Editing a minibinder against a NifU N-terminal domain protein

The starting design was a 64-residue minibinder with three helices, modelled against the NIF system FeS cluster assembly NifU N-terminal domain-containing protein from Thermoplasmata. Every structure and binding effect described here was computed, not measured.

Target sequence: MLIHLKIVIFDSLIRLEGEKMSDYNQKLLKHFLNPRNVGVIENPDGFARIENPINGYTTDISLKVEDGHIQDIKFKTYGCTVTIASASALTDLVKGKNLKEIVNNRKYLVTIFELMRGELGDIPEKNWHCLPTSILTLYTAILDYYNRKNDEKKIVQIKKILNDINNYFIAKQKEFET

Starting binder sequence: TALDFFRAIAEDPTLTLRERRHSLEALEELYRILKAQGADEESIEEAKRIGEVIARQMERQRRQ

Predicted structure:
Amino acid sequence: MLIHLKIVIFDSLIRLEGEKMSDYNQKLLKHFLNPRNVGVIENPDGFARIENPINGYTTDISLKVEDGHIQDIKFKTYGCTVTIASASALTDLVKGKNLKEIVNNRKYLVTIFELMRGELGDIPEKNWHCLPTSILTLYTAILDYYNRKNDEKKIVQIKKILNDINNYFIAKQKEFET
Amino acid sequence: TALDFFRAIAEDPTLTLRERRHSLEALEELYRILKAQGADEESIEEAKRIGEVIARQMERQRRQ
């Protein structure tokens, strides 16, 4: 029966994937096994959907803003393991934070990278792109928020940060191609 | 929990074939992790059932 054949095929795929378990540290696994802030916010104040150009996974981030703070934030993605863990860590780190603090200068981008590495530990080399893609999705959702408010100063600031993230992505990609 | 996460995905009728494929790959990793950590049988079987649901959904979409 087709259903039984699919069950056998699924089991075979799972057994092959078992050999890759050693690539993930305990901090990353904590986020993957119990991801935080999963879901979609109805009528969000800011929203973004980003497709990772390396692996094609899409990630949604929706957020609510109250008194200049991220009052609530949720993510939705369909994989991979490191993408799920990255989005969980990132949304947990920024929930409740002041938006001005997040977007006021480029140095906060370095802070987010450092905090995420502390929260996730060493990310497998092949998954390097999951972290910056999650951060790109966050800042794109924040850009959507400020676009809705027509805050030109914040829009310009965020576009500079987005350009920095893209340049990091390009430079890192060249590093692995050589 | 990760099981709650993937259960919600399996229940979502709007996913594309590509999105279902990506979800199934991540679920396969969950299954391996649960087995390696010695998770209870109910959790391991639930991961397997969710994977079978997603796989059937993918087969229906391929025929379209």
């Amino acid at each position: 029966m087709l259903i039984h054949l699919k069950i056998v095929i699924f089991d075979s795929l799972i057994r092959l994937e078992g050999e890759k378990m050693s690539d993930y540290n305990q901090k990353l696994l904590k986020h993957f096994l119990n991801p935080r802030n999963v879901g979609v916010i109805e009528n969000p104040d800011g929203f973004a959907r980003i497709e990772n150009p390396i692996n094609g996974y899409t990630t949604d981030i929706s957020l609510k803003v109250e008194d200049g703070h991220i009052q609530d934030i949720k993510f939705k993605t369909y994989g991979c393991t490191v993408t799920i863990a990255s989005a969980s860590a990132l949304t947990d780190l920024v929930k409740g934070k002041n938006l001005k603090e997040i977007v006021n200068n480029r140095k906060y981008l370095v802070t987010i990278f450092e905090l995420m590495r502390g929260e996730l530990g060493d990310i497998p080399e092949k998954n390097w792109h999951c972290l910056p893609t999650s951060i790109l999705t966050l800042y794109t959702a924040i850009l959507d928020y400020y676009n809705r408010k027509n805050d030109e100063k914040k829009i310009v600031q965020i576009k500079k940060i987005l350009n920095d993230i893209n340049n990091y992505f390009i430079a890192k990609q060249k590093e692995f191609e050589t | 929990t990760a099981l709650d996460f993937f259960r919600a995905i399996a229940e979502d009728p709007t996913l594309t074939l590509r999105e279902r494929r990506h979800s199934l790959e991540a679920l396969e990793e969950l299954y391996r992790i649960l087995k390696a950590q010695g998770a209870d049988e109910e959790s391991i079987e639930e991961a397997k059932r969710i994977g079978e649901v997603i796989a059937r959904q993918m087969e229906r979409q391929r025929r379209q």

The binder's first helix lay across a largely hydrophobic patch that included target Phe32, Leu33, Val38 and Ile84. Its second helix made most of the contacts, running from target Tyr57 and Tyr78 past Thr81 to Phe10 and Ile14. The third helix met the target at Ile7 and Asp11. Among the salt bridges, binder Asp12 paired with target Lys76, and binder Arg18 with target Glu51. Each variant was made from, and compared with, the best design so far, called the baseline.

Glu29Arg reversed a charge on the binder's second helix, where the glutamate had hydrogen-bonded to target Tyr24 and Thr81. The variant behaved as a compromised binder in the prediction. Arginine formed a salt bridge with target Glu19, but both original hydrogen bonds disappeared, as did contacts with target Pro35, Tyr57 and the Tyr78 backbone elsewhere. The new charge pair apparently did not cover those losses.

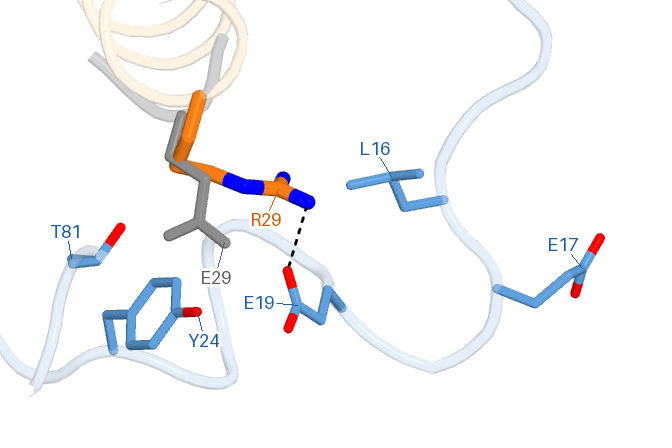
Glu29Arg near target Glu19, Tyr24 and Thr81, with the old side chain in gray, the new one in orange and target residues in blue. The close-ups each come from a single predicted structure, whose polar contacts are dashed; the description keeps to bonds found in a majority of the models.

Ile33Phe enlarged a second-helix side chain that had rested against target Leu29, Phe32 and Leu33. It seemed from the modelling that this variant bound less strongly than the baseline. No reliable placement emerged, so its contacts could not be read. A rigid aromatic ring may have fitted poorly in a space that suited a branched aliphatic group.

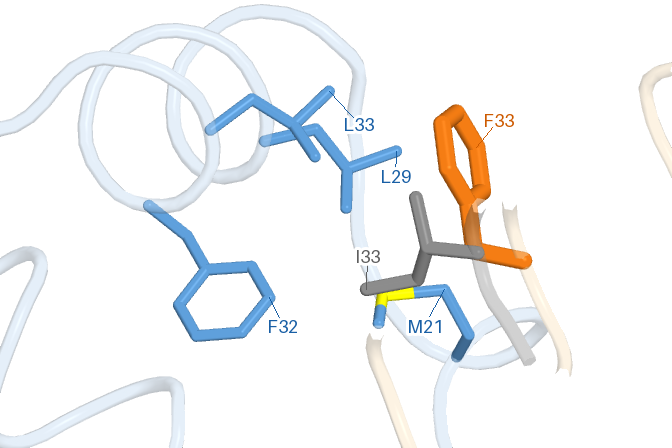
Ile33Phe with target Met21, Leu29, Phe32 and Leu33.

Ala26Gly removed a methyl group from the middle of the second helix, where it had grazed target Phe32, Ile84 and the stretch from Tyr78 to Thr81. The binder's predicted grip was thereby tightened, and this became the baseline. Glycine only brushed target Phe32, Gly79 and Cys80. Binder Phe6 now reached target Ile84, and binder Glu29 bonded to the Thr81 backbone, although a backbone bond to target Tyr78 and the contact with Ile7 were lost. Glycine usually costs a helix some stability, but here it may have let the helix settle closer to the target's loop.

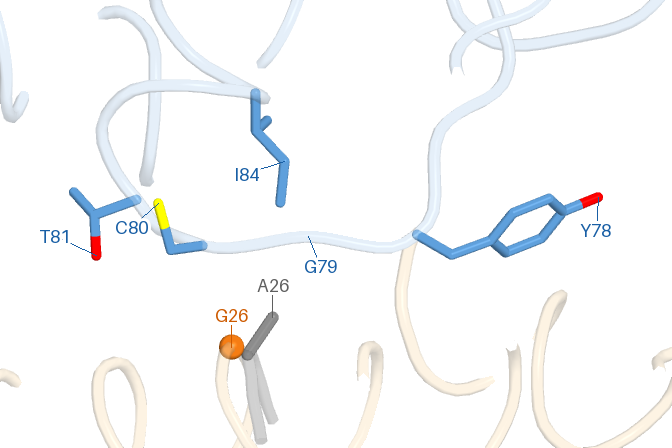
Ala26Gly beside target Tyr78, Gly79, Cys80, Thr81 and Ile84.

Leu24Tyr put an aromatic ring on the second helix, where leucine had leaned on target Phe10. The substitution was predicted to be neutral for affinity and was not kept. Tyrosine only skimmed target Lys6 and Phe10. Elsewhere, binder Tyr31 gained a hydrogen bond to target Asp11 and binder Glu52 regained Ile7, perhaps offsetting the looser local packing.

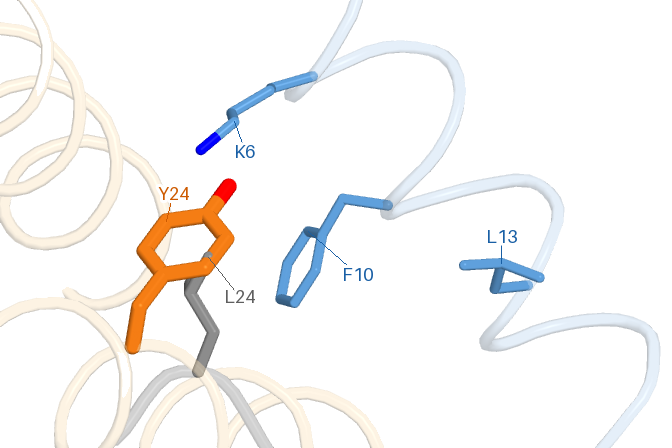
Leu24Tyr near target Lys6, Phe10 and Leu13.

Thr1Ser trimmed the binder's first residue, which had been in slight contact with target Leu33, Asn34 and Pro35. The variant behaved as an improved binder in the calculations and joined Ala26Gly in the baseline. Serine touched the same residues just as lightly, and binder Glu52 returned to target Ile7 far away. These contacts did not clearly explain the gain.

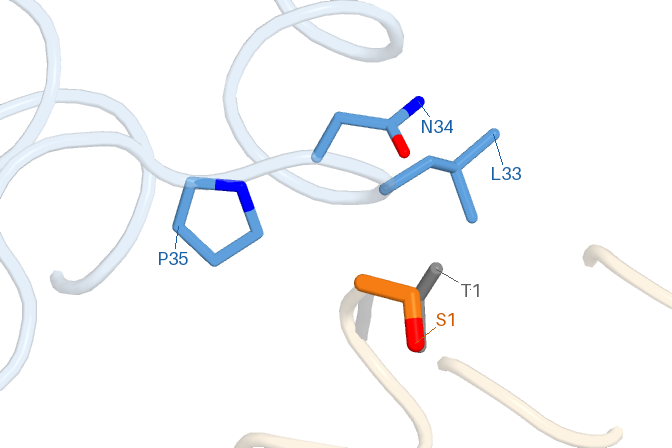
Thr1Ser beside target Leu33, Asn34 and Pro35.

Glu19His replaced an acid near the start of the second helix that had lain against target Tyr78. This variant appeared to bind more strongly than the baseline in the model, and the edit was carried forward. Histidine kept the Tyr78 contact while also packing against target Thr58 and hydrogen-bonding to it. A flat ring with polar nitrogens probably suited a surface offering both an aromatic side chain and a hydroxyl.

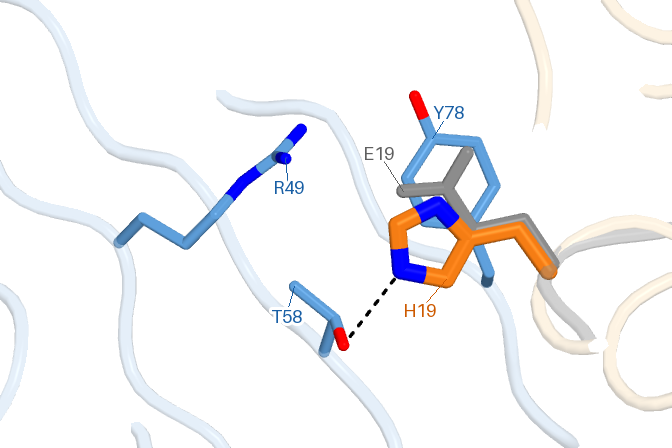
Glu19His with target Arg49, Thr58 and Tyr78.

Leu24Tyr was then made on the updated baseline, in which the leucine still sat against target Phe10. The computed grip stayed about as it was, and leucine remained. This time tyrosine did pack against Phe10, while binder Arg32 lost its packing with target Glu17. The larger ring seemed to offer little that leucine did not already supply.

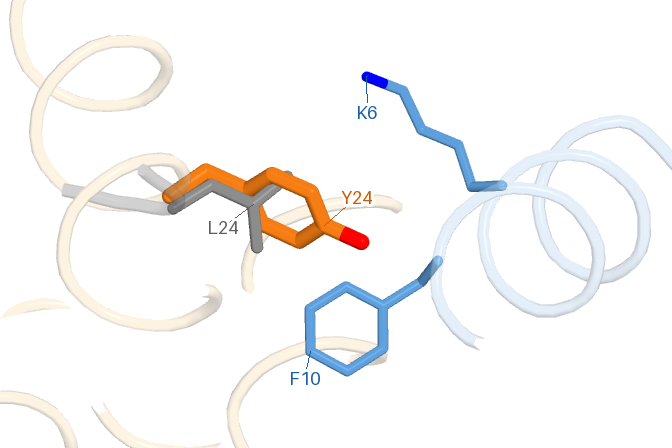
Leu24Tyr next to target Lys6 and Phe10.

Glu29Arg was also revisited, with the glutamate now touching target Met21 and hydrogen-bonding to Tyr24 and to both the side chain and backbone of Thr81. The substitution left predicted affinity roughly unchanged and was set aside. Arginine traded that network for a salt bridge, a backbone hydrogen bond and packing, all with target Glu19, and the distant Ile7 contact lapsed. The added backbone bond and smaller losses elsewhere may explain why the same edit cost less in this background.

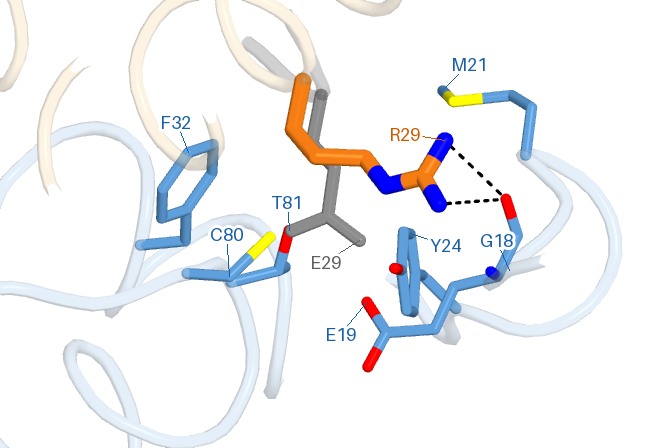
Glu29Arg among target Glu19, Met21, Tyr24 and Thr81.

Arg56His changed a third-helix residue that had no consistent contact with the target. The variant was modelled as a binder equivalent to the baseline and was not adopted. Histidine found no steady partner either, so the position probably contributed little to the interface.

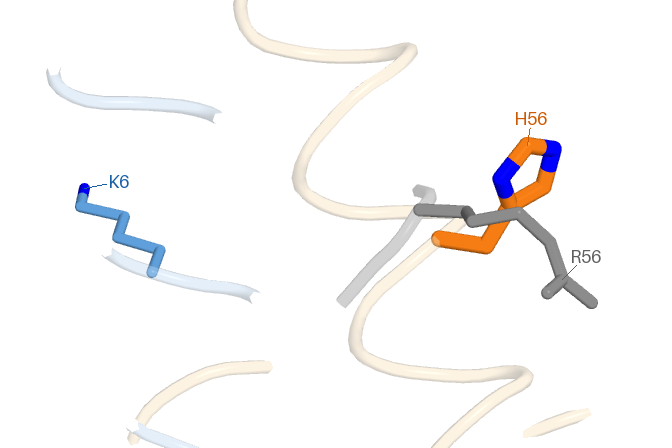
Arg56His with target Lys6.

Gly26Leu placed a branched side chain on the second helix, where glycine had lightly touched target Phe32, Gly79 and Cys80. By the prediction, this variant bound far less strongly than the baseline. It could not be positioned on the target with any certainty. With glycine ahead of alanine and leucine far behind, the likely reason was a lack of room against the target's loop.

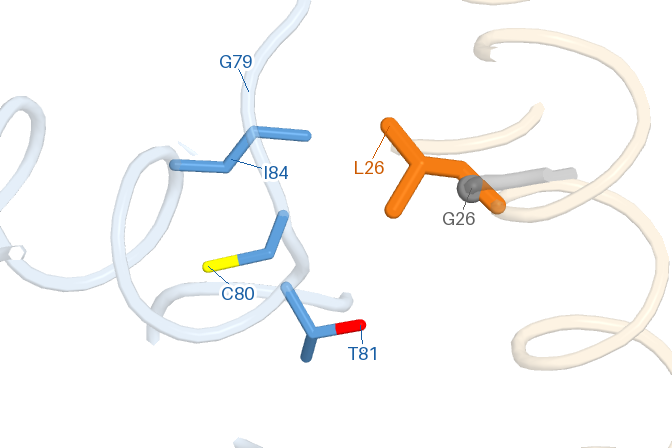
Gly26Leu beside target Gly79, Cys80, Thr81 and Ile84.

His22Met exchanged a second-helix ring that had packed against target Tyr57 and Tyr78 for a flexible chain. The modelled grip was loosened greatly. Methionine still touched both tyrosines and added target Gly56, so the loss was not a matter of missing partners. Histidine's flat, rigid shape may have matched the two aromatic rings in a way methionine could not.

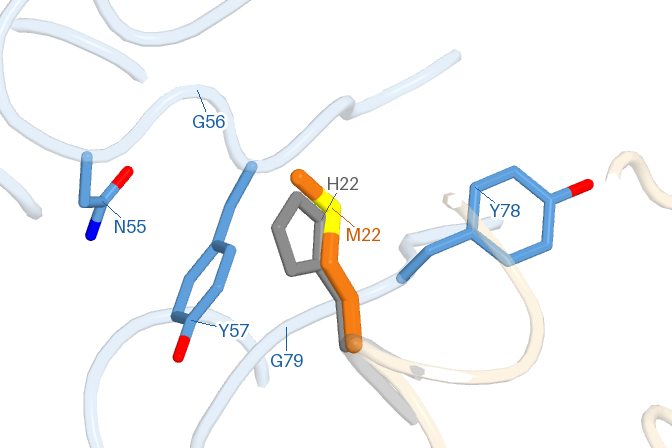
His22Met with target Gly56, Tyr57 and Tyr78.

Ala2Tyr enlarged a residue at the start of the first helix, which had nestled against target Leu33 and shared a backbone-to-backbone hydrogen bond with it. The substitution sharply reduced predicted affinity. Tyrosine still touched Leu33, but the hydrogen bond was gone, and binder Phe6 lost both target Phe32 and Ile84. The bulky ring probably levered the helix away from its hydrophobic patch.

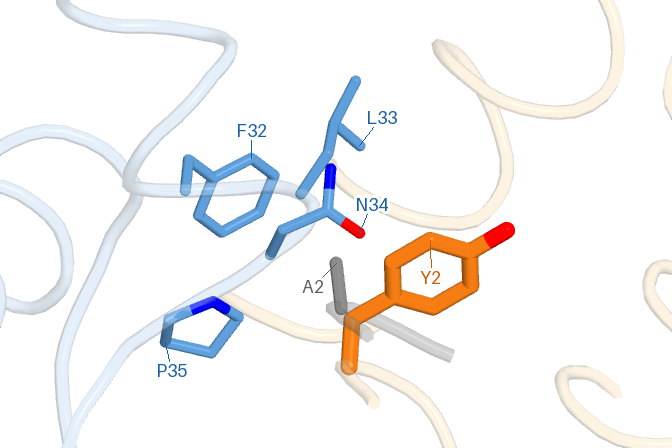
Ala2Tyr near target Phe32, Leu33, Asn34 and Pro35.

Ser1Tyr put the same ring at the binder's N-terminus, where serine had grazed target Leu33, Asn34 and Pro35. The variant behaved as a severely compromised binder in the model. Tyrosine made the same faint contacts, which left the drop unexplained. Still, the order of serine, threonine and tyrosine suggested a preference for a small residue here.

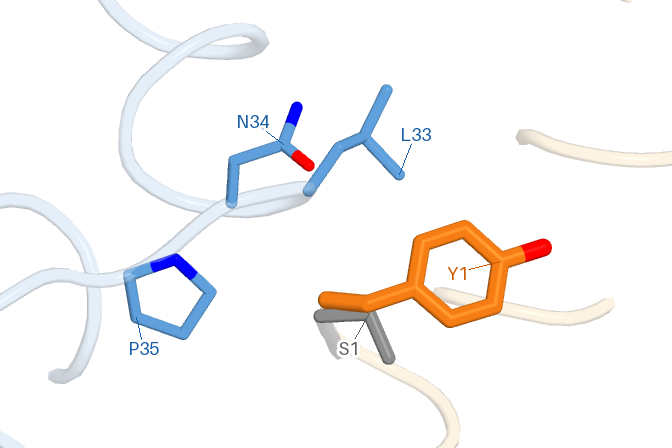
Ser1Tyr beside target Leu33, Asn34 and Pro35.

Leu15Tyr altered the loop between the binder's first two helices, where leucine had rested on target Tyr78. The calculations suggested that this variant bound much less strongly than the baseline. Tyrosine kept Tyr78 and also reached target Lys76, so the contacts gave no clear cause. One possibility was that the ring fitted the binder's own loop poorly.

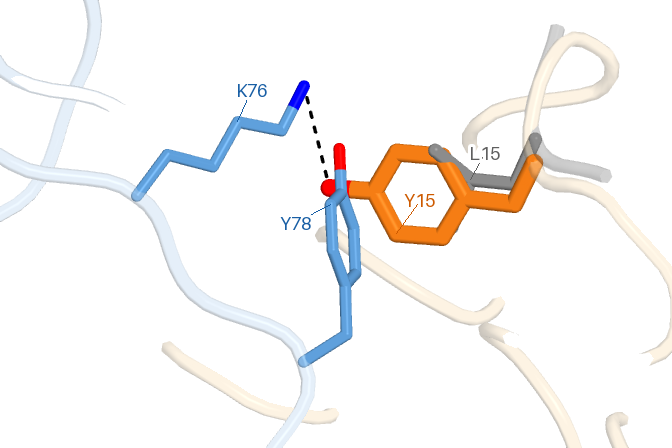
Leu15Tyr with target Lys76 and Tyr78.

Glu52Tyr replaced a third-helix acid that had lain against target Ile7. The predicted grip was kept much as it was, and the baseline stood. Tyrosine packed against target Ile7 and Phe10 and hydrogen-bonded to Asp11. That chemistry looked well matched, but contacts along this edge of the interface apparently carried little weight.

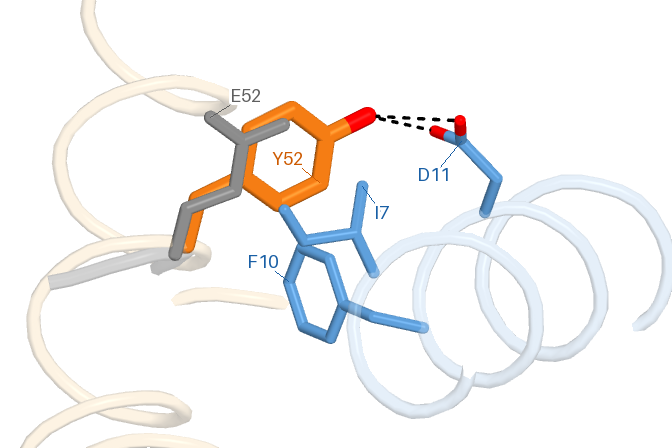
Glu52Tyr near target Ile7, Phe10 and Asp11.

Arg56Ile put a hydrophobic side chain on the third helix, where arginine had lacked a stable target partner. The substitution was neutral for computed affinity and was not retained. Isoleucine met target Lys6, while binder Glu52 let go of Ile7. As with histidine, the position seemed largely indifferent to its side chain.

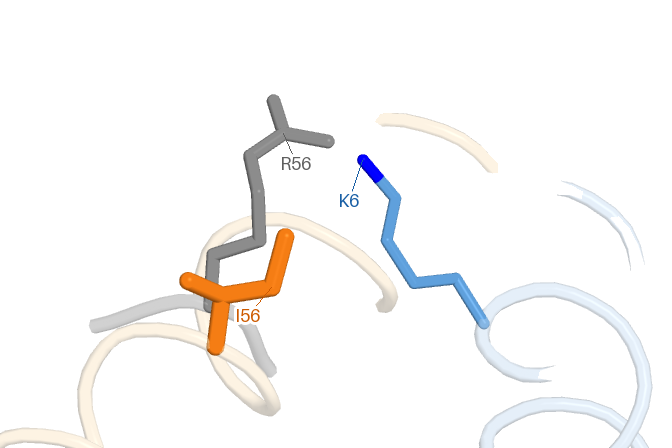
Arg56Ile with target Lys6.

Ile9Gln made a first-helix residue polar, where isoleucine had by now only brushed target Thr77 and Tyr78. The variant was predicted to be a binder on a par with the baseline and was not taken up. Glutamine hydrogen-bonded to the Thr77 backbone and packed against Tyr78, while the Ile7 contact lapsed elsewhere. The new bond may only have repaid the cost of taking a polar group out of water.

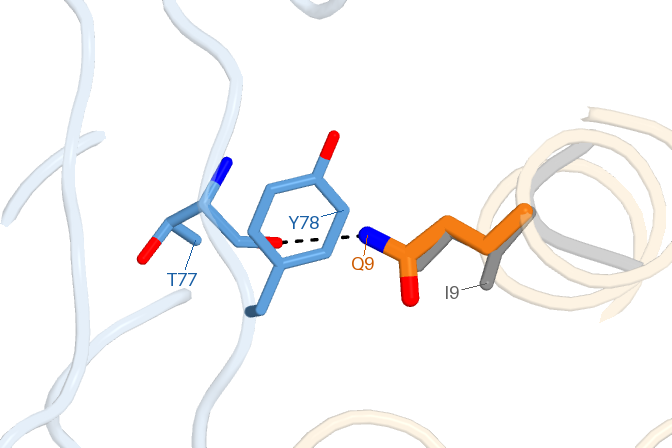
Ile9Gln beside target Thr77 and Tyr78.

The best design overall carried Thr1Ser/Glu19His/Ala26Gly. It was predicted to bind far better than the starting design, and its interface was modelled with confidence.

Final binder sequence: SALDFFRAIAEDPTLTLRHRRHSLEGLEELYRILKAQGADEESIEEAKRIGEVIARQMERQRRQ

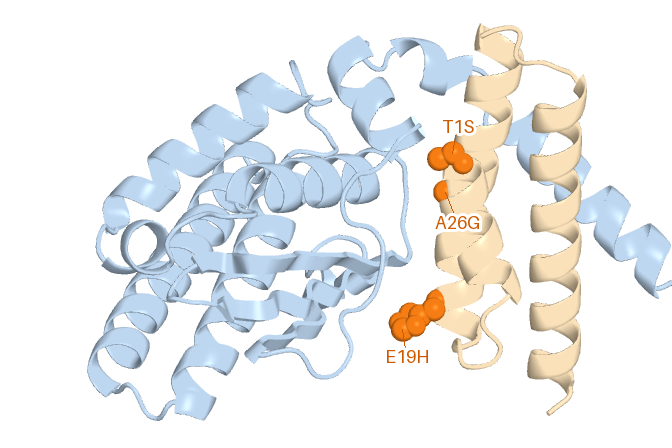
The whole final complex, with the target in pale blue, the binder in pale orange and the side chains that differ from the start as orange spheres.

For this target, the predictions favored small residues where the binder came close: glycine at position 26 against target Gly79 and Cys80, and serine and alanine at positions 1 and 2 by target Leu33. Around target Tyr78, they favored histidine at binder position 22, histidine at 19 to pack and hydrogen-bond with target Thr58, and leucine at 15. Isoleucine suited binder position 33, against target Leu29, Phe32 and Leu33. Glutamate at 29 bonded to target Tyr24 and Thr81, and arginine at best matched it. Binder Phe5 and Phe6 supplied hydrophobic packing, and Asp12 and Arg18 supplied salt bridges, though none of these was tested by an edit.

The changes tried at binder positions 9, 24, 52 and 56 made little predicted difference, even when they added contacts. What the predictions argued against was bulk at positions 1, 2 and 26, aromatic replacements at 15 and 33, and giving up the ring at 22 for a flexible chain.